# Nanobody variants against a glutathione S-transferase family protein

Target, from Gammaproteobacteria: MIKVFGYPNTRSLRITWLLEELGLDYDYQLVDLAKAEHHSDWYRAINPNGKVPAINDGDLVMFESAAIASYLADKYGDNRMIPEVGTLERGLYEQWNRYAVCELEQPLWTIAKSKFALPKEHRVAQIQPTSVWEFQQALKVLSQGLGDNDYLVGNRFTVADILVAQTLQWGVVFKQTIEQPNLQAYRERMLARPAVARAMQREADALANQQQTES

Starting nanobody (VHH): QVQLVESGGGVVQPGRSLRLSCAASGFTRDILRIGWYRQAPGKQRELVASIIKYNGDINYADSVKGRFTISRDNSKNTMYLQMNSLKPEDTAVYYCARLVRLPEAHFLVKFYWGQGTQVTVSS

Folding the sequences together gives this model.
């Protein structure tokens, strides 16, 4: 039984979305960020960085959402969500997998760190305009890479699309402009997939049940 | 301030219908999801139906698919739950709910709940 440690409206959607696409049964453990549960001894034993998502799969405990997604797709996906190792398509997949977290996400995460996610004494508000500019540069490269294609890698939906689409939505939540028409259409098409609604519901329900006991 | 008010509950015989309403006020922005949950005695609160605000996608619990319909009237800021072919198993307190992103913490979220309206289906 796969267990996901997550919180709604975070990168944990990358993993719950993938699991819904794969049709797998999984447990979802809420890590209540509003109550600082990610700082608890029990959660830091799972992810020393105190971040979501993390997973448990049998004897494996791991974190880093892009790595988790590749692991699950390789182990459980029967090559449906990730190209086979050693192929040219796998090379392009690895490129976009890393691009999503290293180039596209990092400017948004820097904005979050400068505003909310770090202790106040470690925030640097002056970095925010640079981060906005960096996100725009990352969008330009992404738009060229997508071109007229429906998906980033080959002619099929992969984990790379999950990582990128979730990150584009993060940009929208942070009120960043996505100027490129192909990226606007891509984001809408990816987020309209039924698995996204199921994944978001799963995470929302975990929070709803938690708040029930707070009366 | 933020307020959700349910109405339309009652006692009905199996096979009959009810329509629940939820009037919302005081919400400013950043609504992520609206919906209906229910809680039967001794059970946990469970989803009945929801609408994702971003794209309008609707999700129903399996136990109510084909019998219940969620809808909204944006001009009245009101959400509805049409409940047809009611069964004794549908007996519960029904809550309308909104999942909202908190304005002072862009990644933190919170559910807001109405007071609940009782639906009793008894033969």

The site combines a helical stretch of the target, roughly Leu191 to Gln212, with loops carrying Tyr7 to Asn9, Leu33, Ala34 and Phe116. Numbering is sequential along each chain, not by an antibody scheme, and every swap is in the binder. All structures and outcomes here are computed predictions, not measurements.

## 1. Tyrosine 54 to leucine

Binder Tyr54, in CDR2, rests against target Leu191. Against the target, the leucine form is predicted to perform better than the starting design, and it becomes the current lead.

Leu54 keeps that contact and adds target Gln169 and Met200, suggesting that a branched aliphatic side chain fits this largely nonpolar patch better. Binder Asn59 also gains a hydrogen bond to the backbone of target Ala197, and binder Phe107 reaches target Leu33.

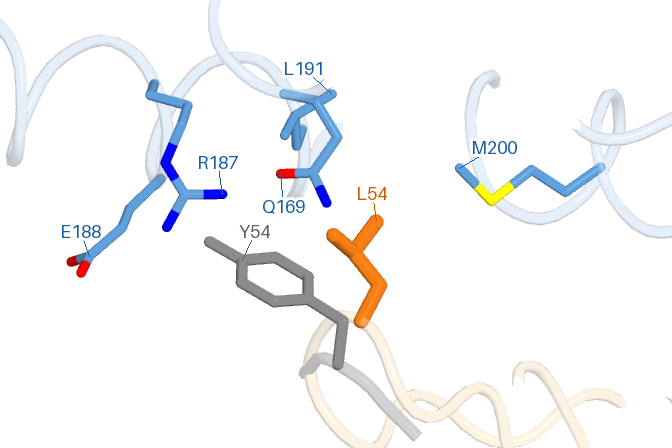
Tyrosine 54 (gray) to leucine (orange), with target residues including Gln169, Leu191 and Met200 in blue. Throughout, dashed lines are the polar contacts of just the one model drawn; the text counts only contacts that most of the models share.

## 2. Phenylalanine 107 to tyrosine

In CDR3, Phe107 touches target Leu33 and Phe116. The short version for this swap: likely worse binding.

Tyrosine keeps both partners, but binder Leu32 leaves target Asn9 and the Asn59 hydrogen bond disappears. The hydroxyl may sit poorly among nonpolar neighbours.

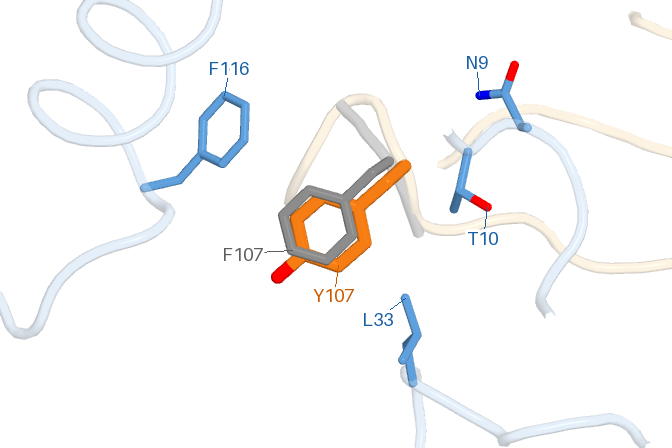
Phenylalanine 107 to tyrosine, beside target Leu33 and Phe116.

## 3. Phenylalanine 111 to asparagine

Phe111 of CDR3 lies against target Ala204, Leu207 and Ala208, and its backbone hydrogen-bonds to Gln211. As a result of the swap, predicted affinity decreases sharply.

No reliable binding arrangement emerges. A small polar amide probably cannot replace the ring on this hydrophobic helix face.

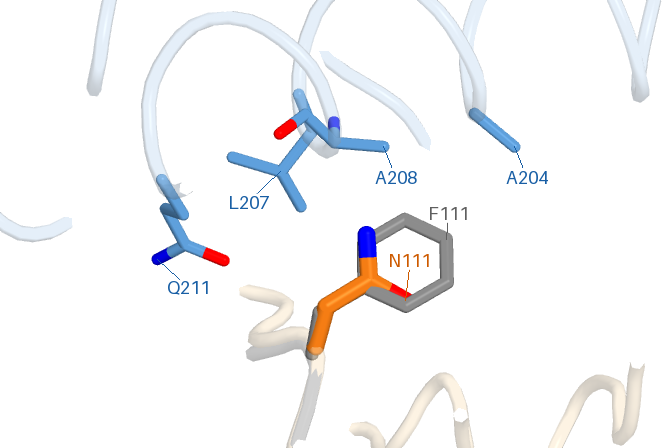
Phenylalanine 111 to asparagine, overlaid on the lead's pose near target Ala204, Leu207 and Ala208.

## 4. Valine 109 to serine

CDR3's Val109 nestles against target Tyr7, Pro8 and Asn9, with a hydrogen bond from its backbone to Tyr7. The serine form is predicted to perform far worse than the current lead.

Its placement on the target is uncertain. Serine has the same backbone groups, so the likely loss is valine's nonpolar packing.

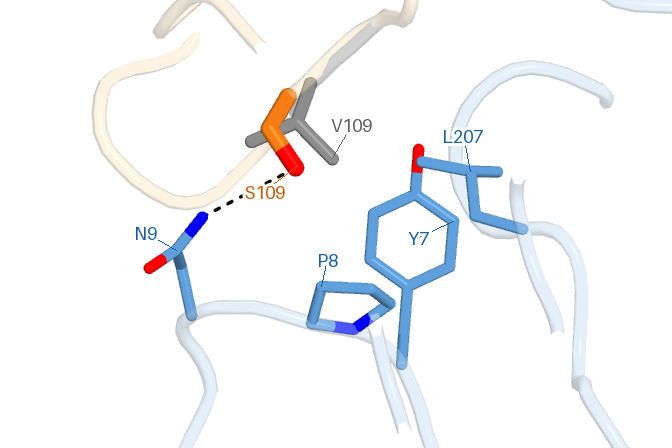
Valine 109 to serine, beside target Tyr7, Pro8 and Asn9.

## 5. Leucine 108 to phenylalanine

Binder Leu108 contacts target Tyr7, Leu33 and Ala34. In short, binding is expected to be worse.

The ring keeps the last two but loses Tyr7, while binder Phe107 trades target Leu33 for target Trp109. The altered shape may shift this part of CDR3.

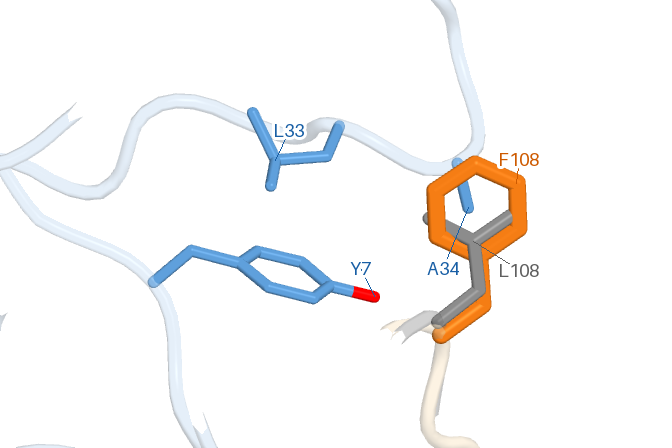
Leucine 108 to phenylalanine, with target Tyr7, Leu33 and Ala34.

## 6. Leucine 99 to phenylalanine

Leu99, early in CDR3, only grazes target Ala204 and Leu207. With this swap, computed affinity drops steeply.

The candidate has no dependable pose. Such light contacts do not explain the drop, though a ring might crowd the base of the loop.

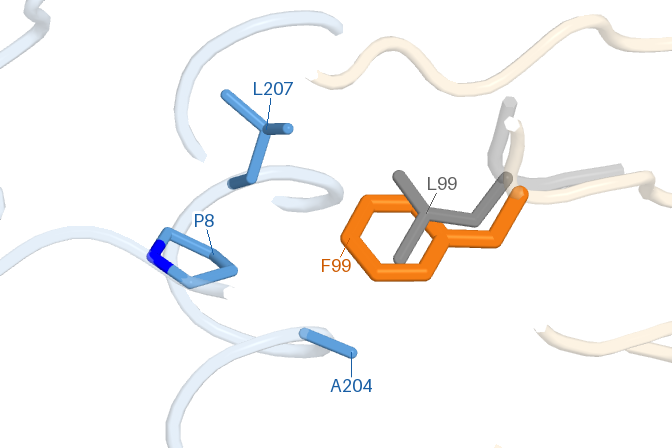
Leucine 99 to phenylalanine, near target Pro8, Ala204 and Leu207.

## 7. Phenylalanine 111 to histidine

The lead's Phe111 covers target Ala204, Leu207 and Ala208. Against the target, the histidine form is modelled as performing far worse.

It cannot be placed with confidence. Together with asparagine, this suggests that the position needs hydrophobic bulk, which a polar ring does not supply.

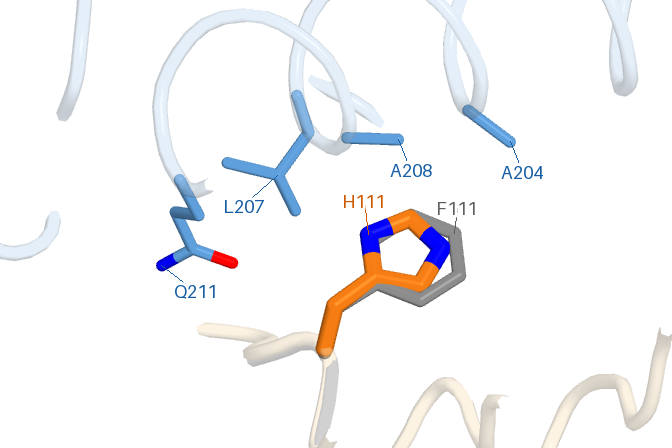
Phenylalanine 111 to histidine, overlaid on the lead's pose near target Ala204, Leu207 and Ala208.

## 8. Leucine 54 to tryptophan

Binder Leu54 sits among target Gln169, Leu191 and Met200. The short version for tryptophan: a prediction of weaker binding.

The same partners remain, and binder Val109 adds target Leu207, so the contacts leave the decline unexplained. Like tyrosine, tryptophan may be too bulky for a good fit.

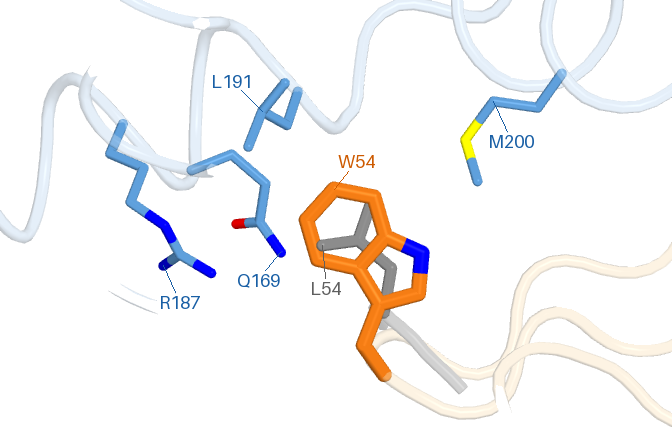
Leucine 54 to tryptophan, among target Gln169, Leu191 and Met200.

## 9. Valine 109 to tryptophan

Binder Val109 fits against the target's Tyr7 to Asn9 loop. As a result of the swap, modelled affinity decreases greatly.

No convincing complex forms. With serine also disfavored, the space seems suited to something both compact and nonpolar.

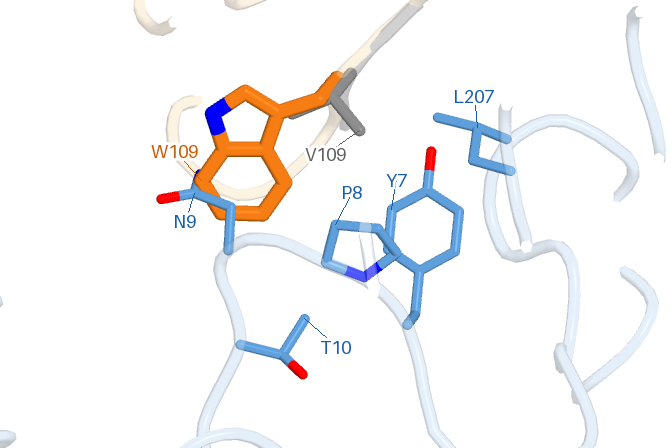
Valine 109 to tryptophan, overlaid on the lead's pose by target Tyr7, Pro8 and Asn9.

## 10. Arginine 29 to lysine

Arg29, in CDR1, has no lasting contact with the target. The lysine form is predicted to perform on a par with the current lead, which stays.

Lysine finds no partner either, as might be expected when the charge is conserved at the interface's edge.

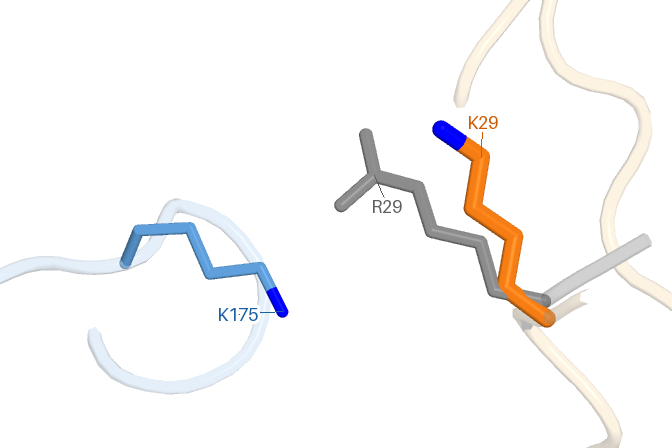
Arginine 29 to lysine, with target Lys175.

## 11. Leucine 54 to threonine

The lead's Leu54 spans target Gln169, Leu191 and Met200. The prediction in brief: much worse binding.

Threonine merely brushes Gln169, and binder Asn59 loses its hydrogen bond to target Ala197. Threonine is probably too short and polar for this patch.

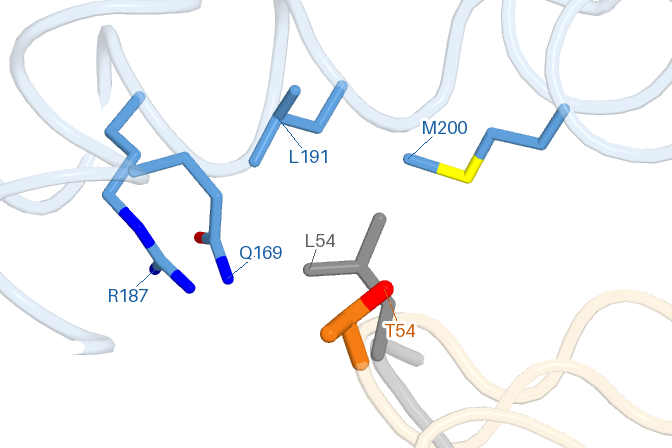
Leucine 54 to threonine, with target Gln169, Leu191 and Met200.

## 12. Alanine 105 to aspartate

Ala105, in CDR3, makes only glancing contact with target Phe116. As a result of the swap, predicted affinity increases greatly, and this candidate becomes the current lead.

Asp105 settles against Phe116. Binder Phe107 leaves target Leu33 and gains target Trp109, Ala112 and Trp170, although the bond from binder Asn59 to target Ala197 is lost. No salt bridge appears, so aspartate may work by favoring a loop shape that buries Phe107 more fully.

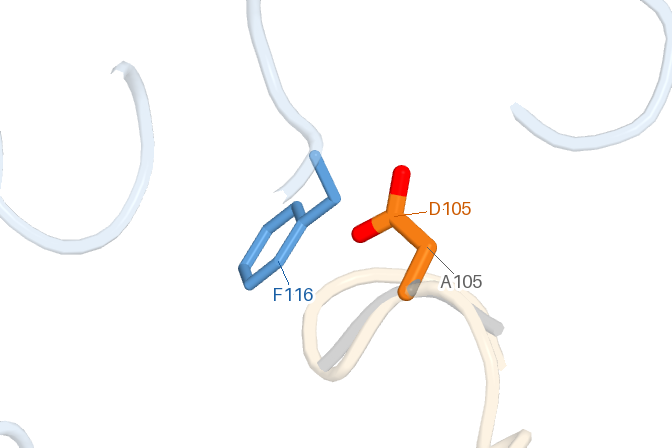
Alanine 105 to aspartate, beside target Phe116.

## 13. Aspartate 105 to serine

Binder Asp105 now leans on target Phe116. Against the target, the serine form is expected to perform worse than the current lead.

Serine hardly reaches Phe116, though binder Leu108 picks up target Tyr7. A small polar group alone seems insufficient here.

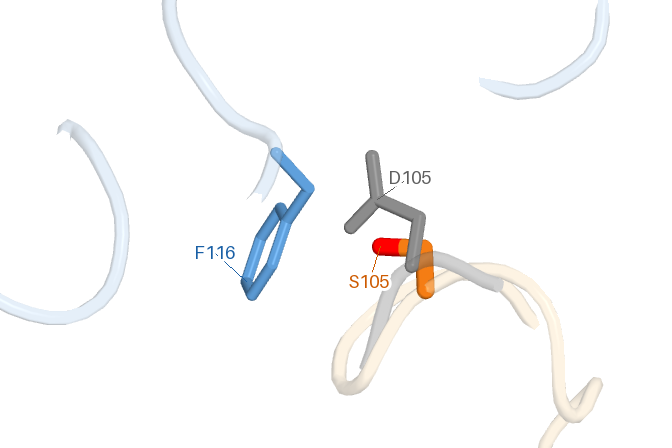
Aspartate 105 to serine, beside target Phe116.

## 14. Aspartate 105 to leucine

Leucine replaces the same aspartate, the partner of target Phe116. The short version: far weaker predicted binding.

Leu105 holds no stable target contact, and gains at binder Asn59 and Leu108 do not compensate. Since leucine resembles aspartate in shape, charge or an influence on loop conformation probably matters more than size.

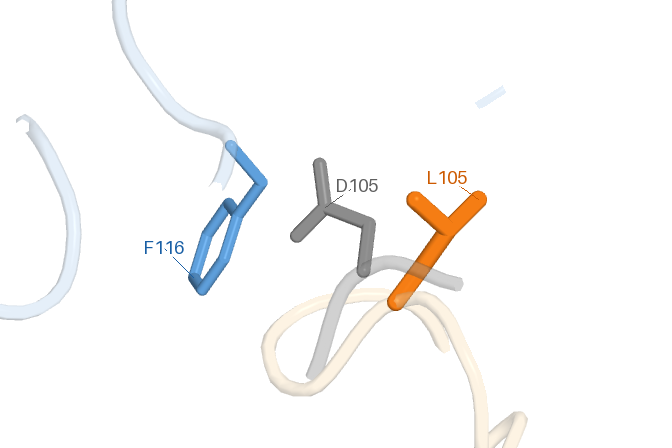
Aspartate 105 to leucine, with target Phe116.

## 15. Lysine 110 to histidine

CDR3's Lys110 just skims target Gln211. After the swap, computed affinity holds, and the lead keeps lysine.

Histidine makes the same faint contact, suggesting that this side chain contributes little.

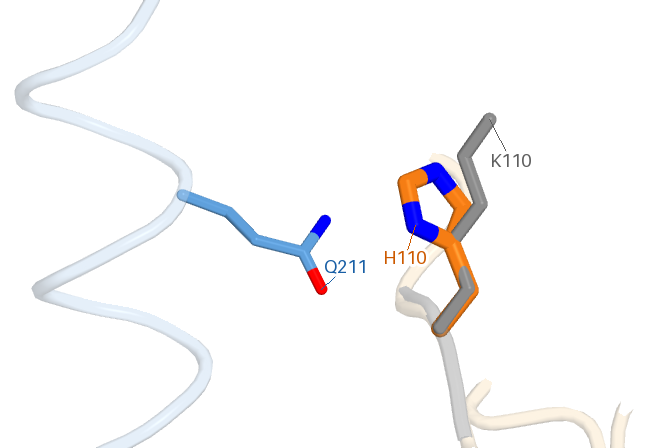
Lysine 110 to histidine, near target Gln211.

## 16. Arginine 33 to leucine

Arg33, in CDR1, hydrogen-bonds to target Gln201 and lies against it and Ala204. The leucine form is predicted to perform better than the current lead and replaces it.

Leucine only brushes those residues, but CDR2 gains contacts: Ile52 meets target Met200, Asp57 meets target Ala197, and Asn55 hydrogen-bonds to the backbone of target Leu191. Removing the long, charged side chain may let CDR2 settle closer.

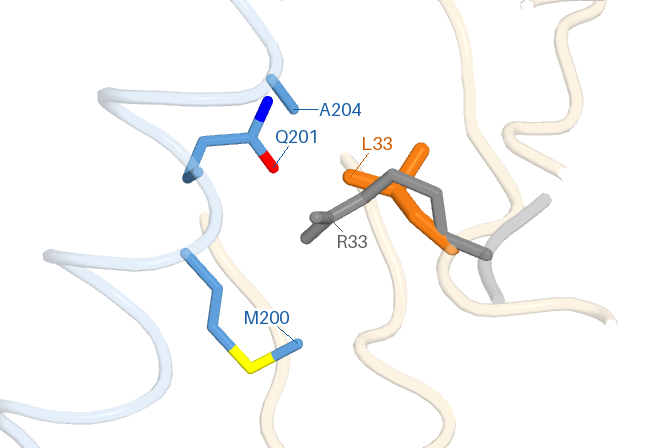
Arginine 33 to leucine, facing target Met200, Gln201 and Ala204.

## 17. Arginine 29 to aspartate

Binder Arg29 still lacks a consistent target partner. The short version for this charge reversal: no change expected, so the lead stands.

Aspartate also stays clear of the target. Charge here appears to matter little.

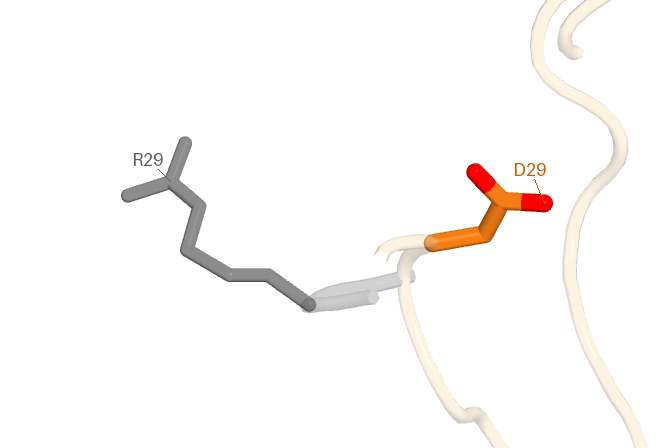
Arginine 29 to aspartate, with the earlier binder overlaid on the new pose and no target residue close enough to draw.

## 18. Leucine 108 to tryptophan

Binder Leu108 touches target Tyr7, Leu33 and Ala34. With tryptophan, predicted affinity holds, and the swap is not carried forward.

Like phenylalanine, tryptophan loses Tyr7 and keeps the others. Binder Leu99 gains target Ala204, while binder Phe107 loses target Phe174. These changes may balance, but the two rings enter different leads, so why they fare differently is unclear.

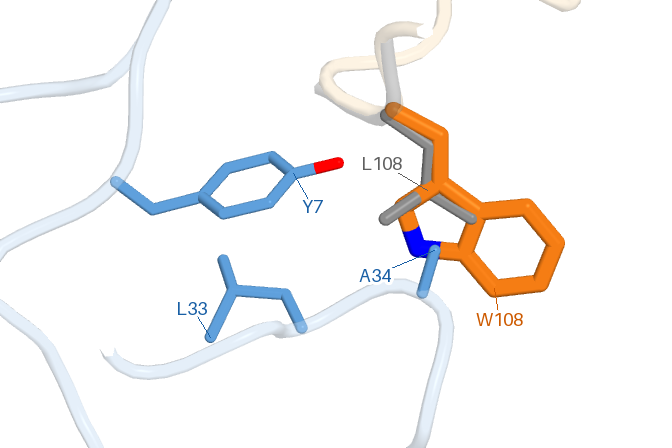
Leucine 108 to tryptophan, with target Tyr7, Leu33 and Ala34.

## The final design and what the target wants

Candidate 16 is the best overall, with far better predicted binding than the start and a confidently modelled interface. It carries tyrosine 54 to leucine, alanine 105 to aspartate and arginine 33 to leucine.

Final sequence: QVQLVESGGGVVQPGRSLRLSCAASGFTRDILLIGWYRQAPGKQRELVASIIKLNGDINYADSVKGRFTISRDNSKNTMYLQMNSLKPEDTAVYYCARLVRLPEDHFLVKFYWGQGTQVTVSS

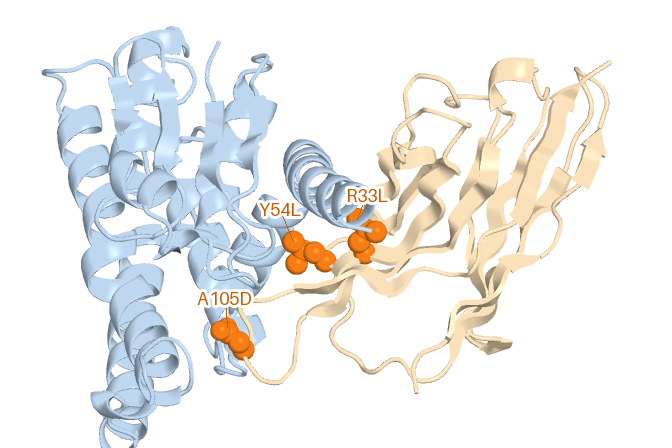
The final complex, with the target pale blue, the binder pale orange and side chains that differ from the start as orange spheres.

The predictions favor an interface carried by hydrophobic CDR3 side chains: Phe107 in the target's aromatic cluster of Trp109, Phe116, Trp170 and Phe174, compact Val109 on the target's Tyr7 loop, and Phe111 on target Ala204, Leu207 and Ala208. They also favor aspartate at binder position 105 over alanine, serine or leucine. Outside CDR3, they prefer a medium aliphatic residue at 54, against target Leu191 and Met200, and leucine over arginine at binder position 33.

In the binder, the predictions argue against polar replacements at 109 and 111, threonine at 54, a hydroxyl on the ring at 107, and bulky aromatics at 54, 99 and 109. Neither ring tried at 108 improves on leucine, while positions 29 and 110 tolerate the swaps tried without predicted benefit.